The target is a polyketide cyclase from Rhodospirillales.

Target sequence: MNFDHLLGQFTAAVEAGEGTVLADLFTVDGIYHDGFYGSFQGHAAIADMLETHFWGKAKDFKWHMHEPIMTGSIGYARYLFSYTSTLPEAGGRRVMFDGISRFQFEGPKIKDYFEIFDAAMALAQTGFSAERIAKFADRKAQRLRATAAAASHLTLP

Starting minibinder sequence: MVEELLKFLSDEDKEIINEFVKERRKEGFSKEEIVKGLEEKGFDIEFSKEELKELVDYFIEKN

A model of the two together, with the target as the first chain:
Amino acid sequence: MNFDHLLGQFTAAVEAGEGTVLADLFTVDGIYHDGFYGSFQGHAAIADMLETHFWGKAKDFKWHMHEPIMTGSIGYARYLFSYTSTLPEAGGRRVMFDGISRFQFEGPKIKDYFEIFDAAMALAQTGFSAERIAKFADRKAQRLRATAAAASHLTLP
Amino acid sequence: MVEELLKFLSDEDKEIINEFVKERRKEGFSKEEIVKGLEEKGFDIEFSKEELKELVDYFIEKN
């Protein structure tokens, strides 16, 4: 299928809270790397991620992808994402942020989904304190520094 | 183990979790129900379910 059509299926499943519909876009061992909640491998984990993490704490999701580019088995798109947070700190606030999504395909299915966005922008709108946002960033840094890819960056003269 | 998790909580958030755990235990909620309540408060942004279980155990023992 073409990349634009896949993006439509992907965002529609998220907006509808349909965890199994989202998961079916992935290979059986596919991984969703969420910028907030971390990585979820396999259909059961991906479906549960959407239904409990996203739809458990927010409503009225809107996800618009734009500027899609695909070459070979890798696609990128910019996005604008928004939702109404139901966390007490948010006070009913509309949270909005933009980012970039990366899709790695195996045949017609997503093998690896990755995204990057400014998490501090989203958490500030959610009403998190500056200290809590900094500690979230520290946790993400800890995870990155523990990866195999980080090893050569940590061994500087 | 839980000491490393505590590094990622502000003093304010430690108090929020501590008070929540105390109140839910007083009201007879199970550990699993308390963990779910913390997830609903958004602490699953920082912590996995298993890490939240460790934090709940810590605050139960503290009190």

All structures and outcomes described here are predicted by computation, and none is measured experimentally.

## Trial 1: position 45

The binder changes from I to M at position 45, a loop site nestled against target Y37, L123, F128 and F136. The variant ranks level with the starting design and is not kept. Methionine retains these contacts and adds target F36, suggesting that this hydrophobic patch accepts either side chain.

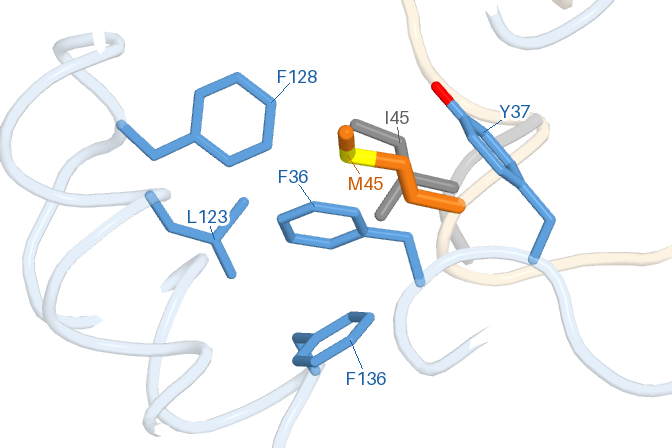
I (gray) to M (orange) at position 45, with target F36, Y37, L123, F128 and F136 in blue. In every panel, a dashed line is a polar contact in that particular model; a bond that most other predictions lack is treated as absent in the text.

## Trial 2: position 46

The change is E to Y at position 46, where the loop glutamate forms a salt bridge with target R132 and backbone hydrogen bonds to R139 and R143. This design ranks worse and is dropped. No reliable pose emerges, so loss of the charge pair is only a possible cause.

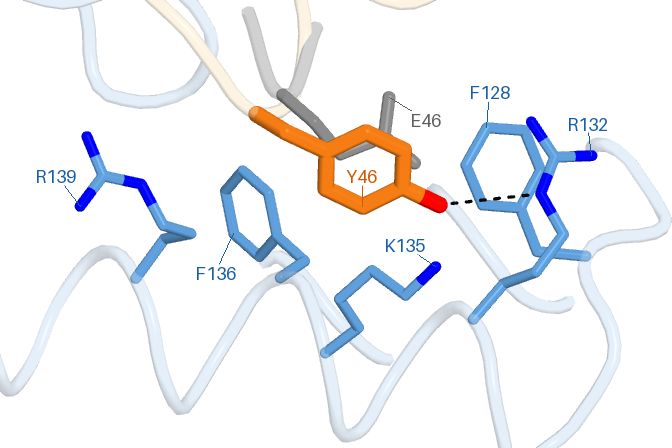
E to Y at position 46, with target F128, R132, K135, F136 and R139.

## Trial 3: positions 13, 40 and 46

This trial combines D to Y at position 13 (helix 2), E to Y at position 40 (helix 3) and E to P at position 46. Binder D13 and E46 form salt bridges with target R132, while E40 grazes target K57 and L87. The combination ranks worse and is discarded. Its placement is uncertain, but removing both acidic partners of R132 may contribute.

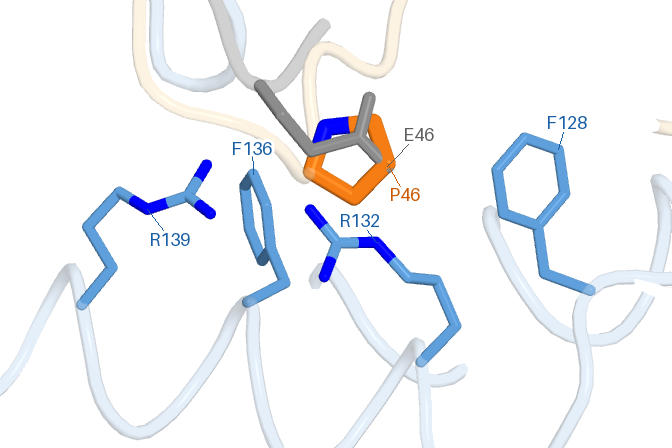
E to P at position 46, with target F128, R132, F136 and R139.

## Trial 4: positions 8, 9 and 39

The changes are F to Y at position 8, L to Q at position 9 and E to R at position 39. F8, in helix 1, rests against target D138, R139 and Q142; loop residue L9 brushes target K135, and E39, in helix 3, brushes target K57. The ranking hardly moves, and none is kept. Y8 lies against target A134, K135 and D138, Q9 stays peripheral, and R39 hydrogen bonds to target H53. Lost backbone hydrogen bonds from binder K7 and E46 may offset the gains.

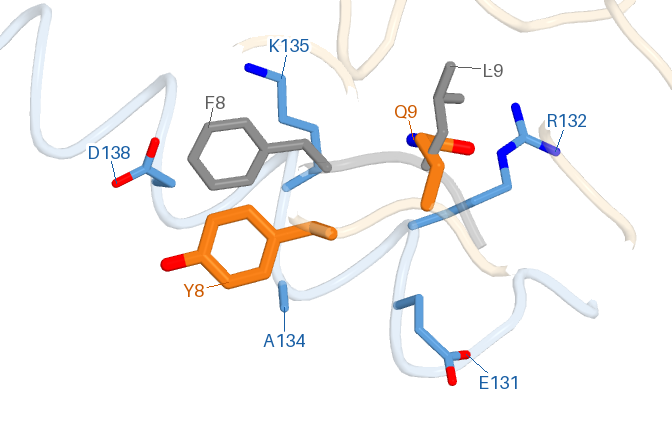
F to Y at position 8 and L to Q at position 9, with the old binder overlaid on the new pose near target A134, K135 and D138.

## Trial 5: position 40

E to M at position 40 replaces a glutamate in faint contact with target K57 and L87. The design ranks about the same and is set aside. Methionine settles against target G56 and K57, apparently adding little.

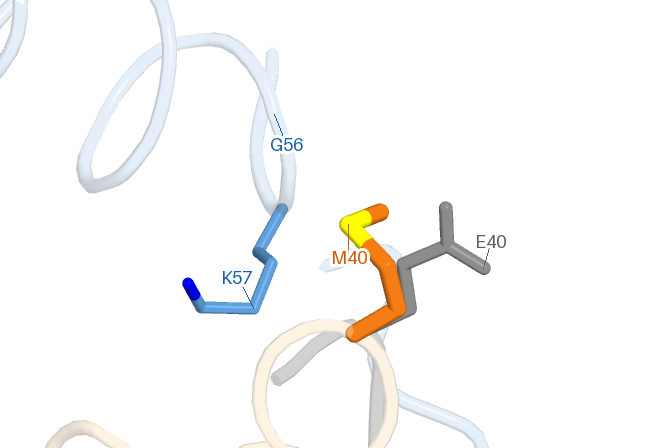
E to M at position 40, with target G56 and K57.

## Trial 6: position 9

The change L to W at position 9 enlarges a loop residue that only just reaches target K135. It ranks worse, so leucine stays. The bulky indole may be hard to accommodate, though there is no dependable pose to show this.

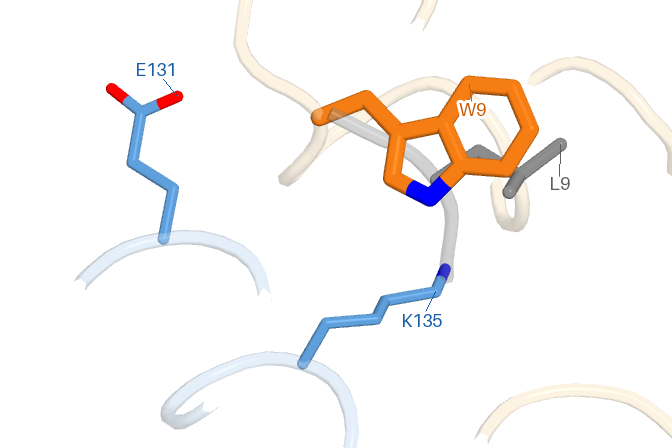
L to W at position 9, with target E131 and K135.

## Trial 7: positions 40, 44 and 45

E to M at position 40 joins D to N at position 44 and I to M at position 45. E40 skims target K57 and L87, and I45 occupies the hydrophobic patch. Loop residue D44 contacts target Y37, hydrogen bonds to H53 and forms a salt bridge with K57. The result ranks alongside the best design so far and is not adopted. N44 hydrogen bonds to target H53 and K57, M40 meets target G56, and M45 adds target F36 and a backbone hydrogen bond to R143. These may compensate for the missing salt bridge.

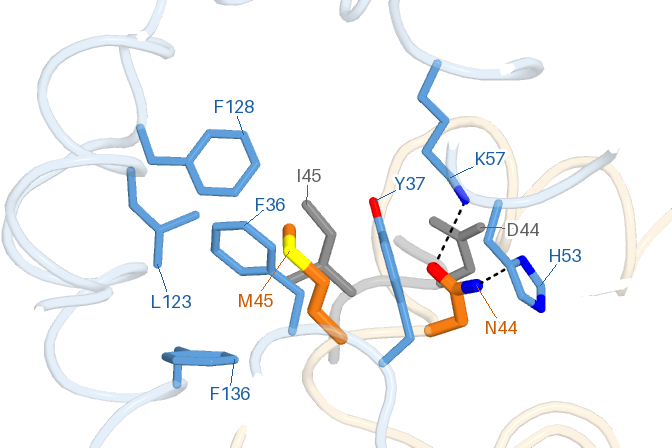
I to M at position 45 and D to N at position 44, with target residues including F36, Y37, H53 and K57.

## Trial 8: position 43

F to K at position 43 replaces a loop aromatic lying against target R132. The ranking is essentially unchanged, and phenylalanine stays. Lysine puts a positive charge near R132, and binder D11 approaches the similarly charged target E131. The contacts do not explain why this is tolerated.

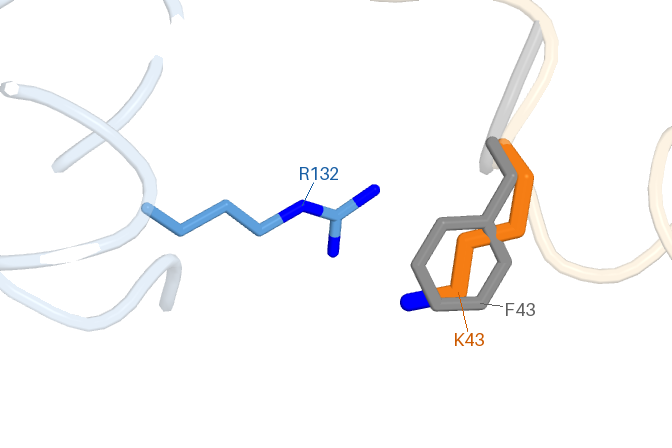
F to K at position 43, with target R132.

## Trial 9: positions 40, 41 and 46

The changes are E to M at position 40, K to H at position 41 and E to T at position 46. In helix 3, E40 lightly touches target K57 and L87, and K41 grazes target L87, E89 and R132; E46 pairs with target R132. This variant ranks far better and becomes the best design so far.

M40 remains marginal, H41 rests on target P88, and T46 contacts target F128, R132 and K135. Binder F8 shifts toward target A134 and K135, and D13 gains a hydrogen bond to target S129. Ring packing against proline, or removing a lysine near R132, may help, but this trial cannot separate the changes.

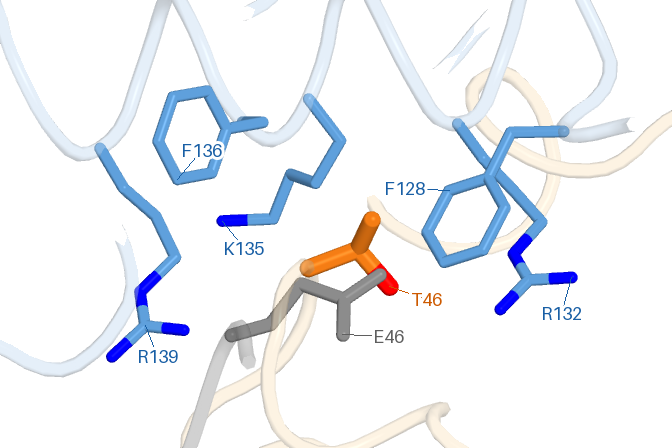
E to T at position 46, with target F128, R132, K135, F136 and R139.

## Trial 10: position 13

D to S at position 13 shortens a side chain that hydrogen bonds to target S129 and forms a salt bridge with R132. The design ranks far worse and is rejected. Serine scarcely reaches target E89 and R132, probably lacking the length and charge to replace aspartate.

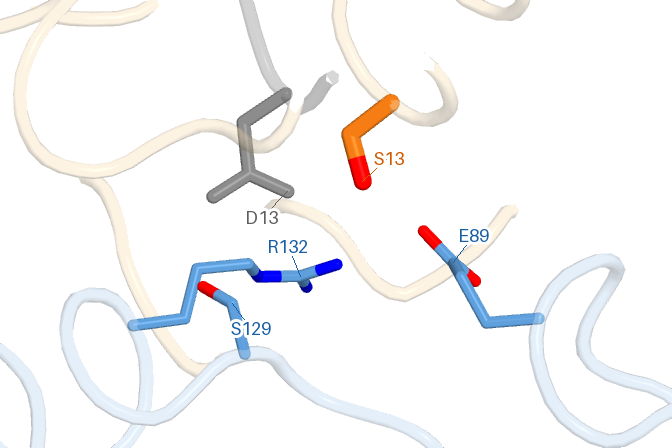
D to S at position 13, with target E89, S129 and R132.

## Trial 11: positions 8, 13 and 44

This trial makes F to L at position 8, D to R at position 13 and D to N at position 44. F8 contacts target A134, K135 and D138, D13 engages target S129 and R132, and D44 pairs with target K57. Ranking far worse, the set is dropped. The complex cannot be modelled reliably; repulsion between the new arginine and target R132 is one possible factor.

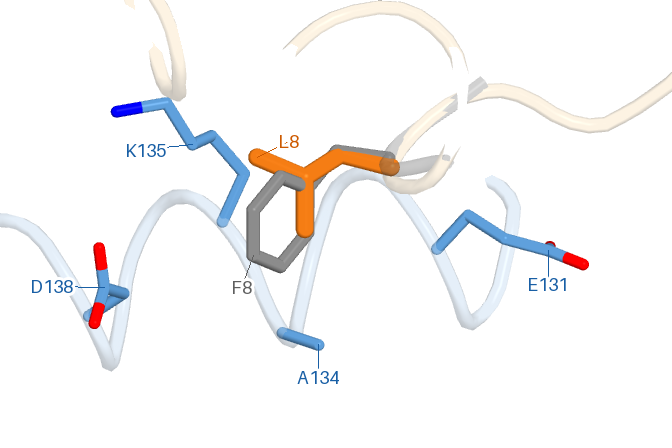
F to L at position 8, overlaid on the earlier design's pose, with target E131, A134, K135 and D138.

## Trial 12: positions 8, 9 and 43

F to H at position 8 accompanies L to M at position 9 and F to V at position 43. F8 lies along target A134, K135 and D138, L9 skims target E131 and R132, and F43 leans on R132. Together they rank far worse and are not kept. H8 retains only target K135, M9 and V43 make glancing contact, and binder H41 leaves target P88. Reduced packing from the lost phenylalanines is a plausible cause.

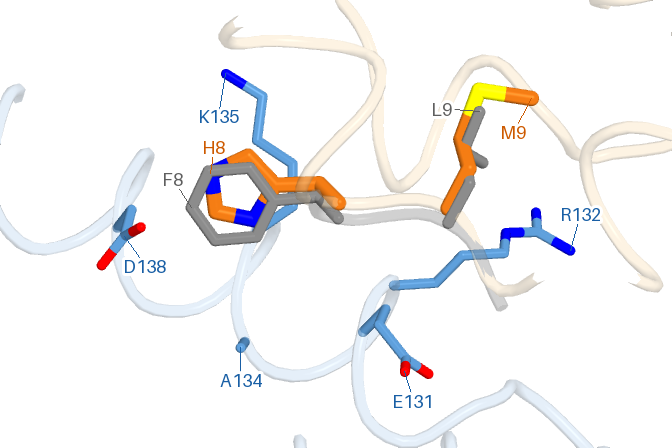
F to H at position 8 and L to M at position 9, with target E131, R132, A134, K135 and D138.

## Trial 13: positions 13, 44 and 46

The changes are D to G at position 13, D to N at position 44 and T to Y at position 46. The aspartates pair with target R132 and K57, respectively, and T46 contacts target F128, R132 and K135. The variant ranks far worse and is discarded. No trustworthy pose is available, but lost salt bridges, a helix loosened by glycine or crowding by tyrosine could each contribute.

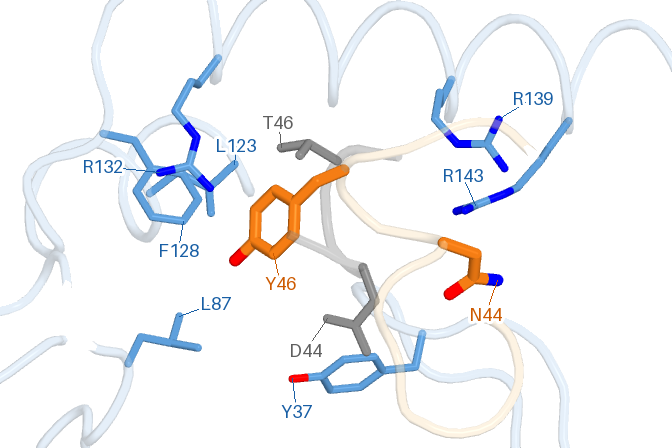
T to Y at position 46 and D to N at position 44, with target residues including Y37, F128, R132 and R139.

## Trial 14: position 51

E to M at position 51 replaces a helix 4 glutamate that forms a salt bridge with target K135. The result ranks far worse, so glutamate stays. Methionine still touches K135, but binder D44 and I45 lose their backbone hydrogen bonds to target R139. The charge pair may help hold the neighbouring loop in place.

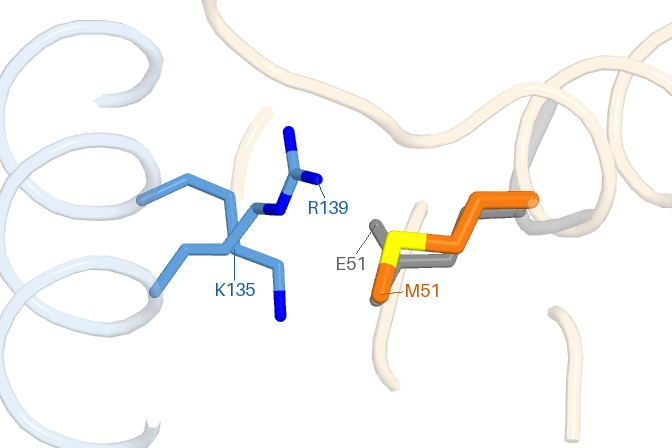
E to M at position 51, with target K135 and R139.

## Trial 15: position 39

The change is E to Q at position 39, whose backbone hydrogen bonds to target K57. It ranks about the same and is not carried forward. The bond persists, presumably because it does not depend on side-chain charge.

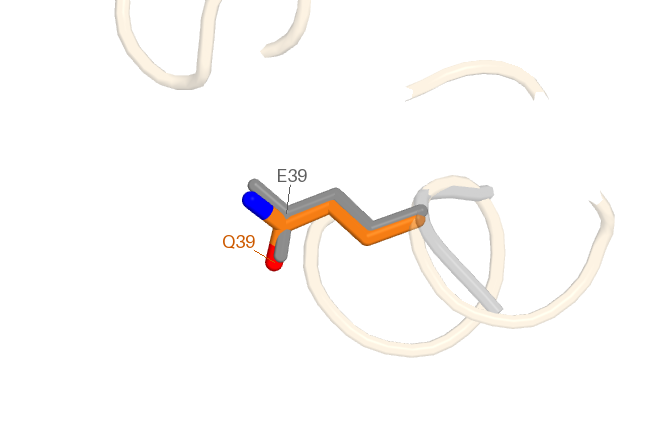
E to Q at position 39, with no target residue near enough to draw.

## Trial 16: position 13

D to L at position 13 puts a nonpolar group where aspartate engages target S129 and R132. This ranks far worse, and aspartate is retained. Leucine instead meets target E89, binder F8 shifts, and H41 loses target P88. As with serine, the missing carboxylate is the likely cause.

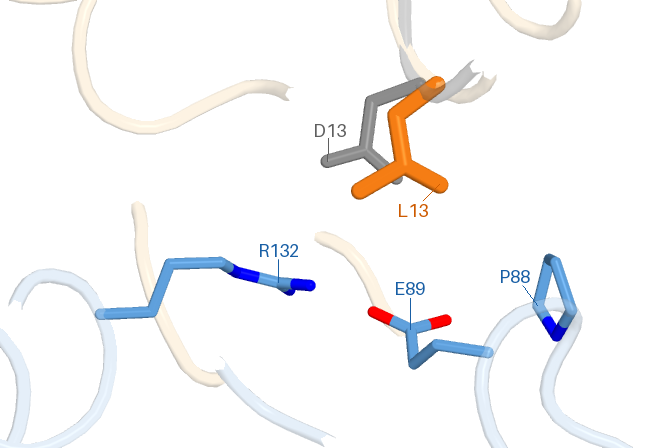
D to L at position 13, with the old binder overlaid on the new pose near target P88, E89 and R132.

## Trial 17: position 46

T to E at position 46 restores the starting residue where threonine contacts target F128, R132 and K135. The variant ranks far better and becomes the best design so far. Glutamate regains its salt bridge with target R132, lies against K135 and F136, and makes a backbone hydrogen bond to K135. An acid probably suits this basic surface, even though binder D13 now sits near target E131. The gain in trial 9 thus seems to arise despite threonine.

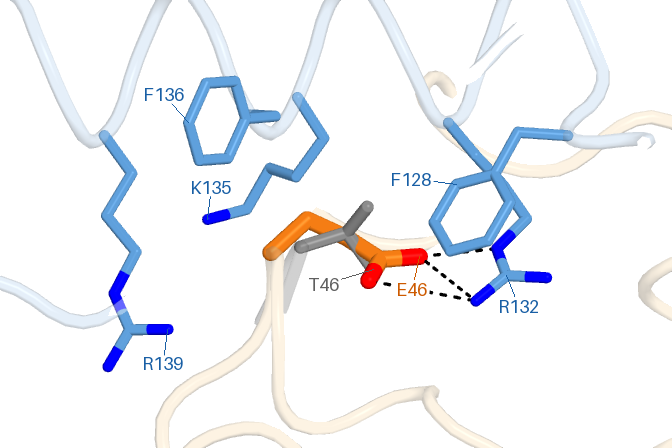
T to E at position 46, with target F128, R132, K135, F136 and R139.

## Trial 18: positions 5, 40 and 45

This trial combines L to I at position 5, M to K at position 40 and I to L at position 45. L5, in helix 1, grazes target K135, M40 grazes target K57 and L87, and I45 sits in the hydrophobic patch. The design ranks worse and is dropped. I5 has no stable contact, K40 stays marginal, and L45 gains target F36 but loses L123 and F136. A poorer fit there may be responsible, though no change is isolated.

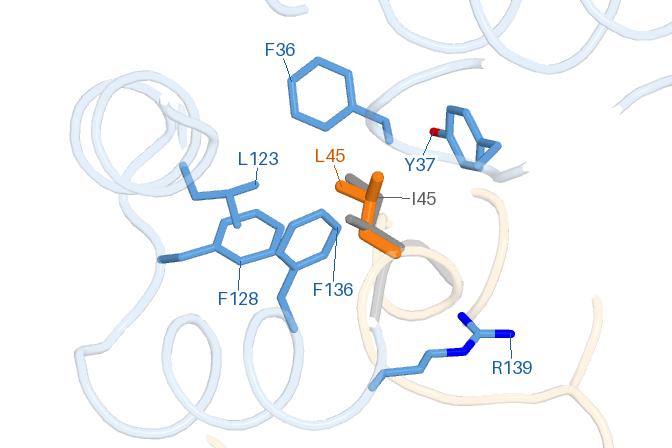
I to L at position 45, with target F36, Y37, L123, F128, F136 and R139.

## What the predictions favor

The best design overall comes from trial 17. It ranks far better than the start and has a confidently predicted interface.

Final sequence: MVEELLKFLSDEDKEIINEFVKERRKEGFSKEEIVKGLEMHGFDIEFSKEELKELVDYFIEKN

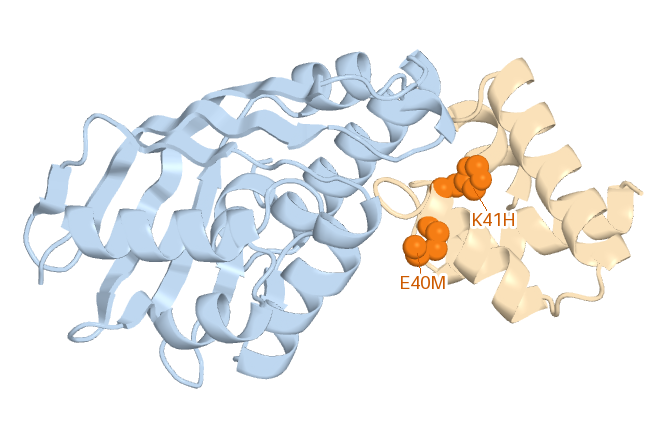
The final complex, with the target pale blue, the binder pale orange and side chains that differ from the start as orange spheres.

The only net changes are E to M at position 40 and K to H at position 41. Since the former alone leaves the ranking level, histidine probably matters for the gain in predicted binding, although it is never tested without M40.

The predictions favor acidic binder residues facing the target's basic helix: D13 beside target S129 and R132, E46 paired with target R132, and E51 paired with target K135. They also favor isoleucine or methionine at position 45 against target Y37, L123, F128 and F136. Support for H41 against target P88, and for phenylalanine or tyrosine at position 8, comes only from combined changes. Binder D44 pairs with target K57, though asparagine is tolerated in one combination, and positions 39, 40 and 43 accept the single changes tried. The predictions argue against removing the carboxylates at positions 13, 46 or 51, placing tryptophan at position 9 and, less certainly, shrinking the phenylalanines at positions 8 and 43 together.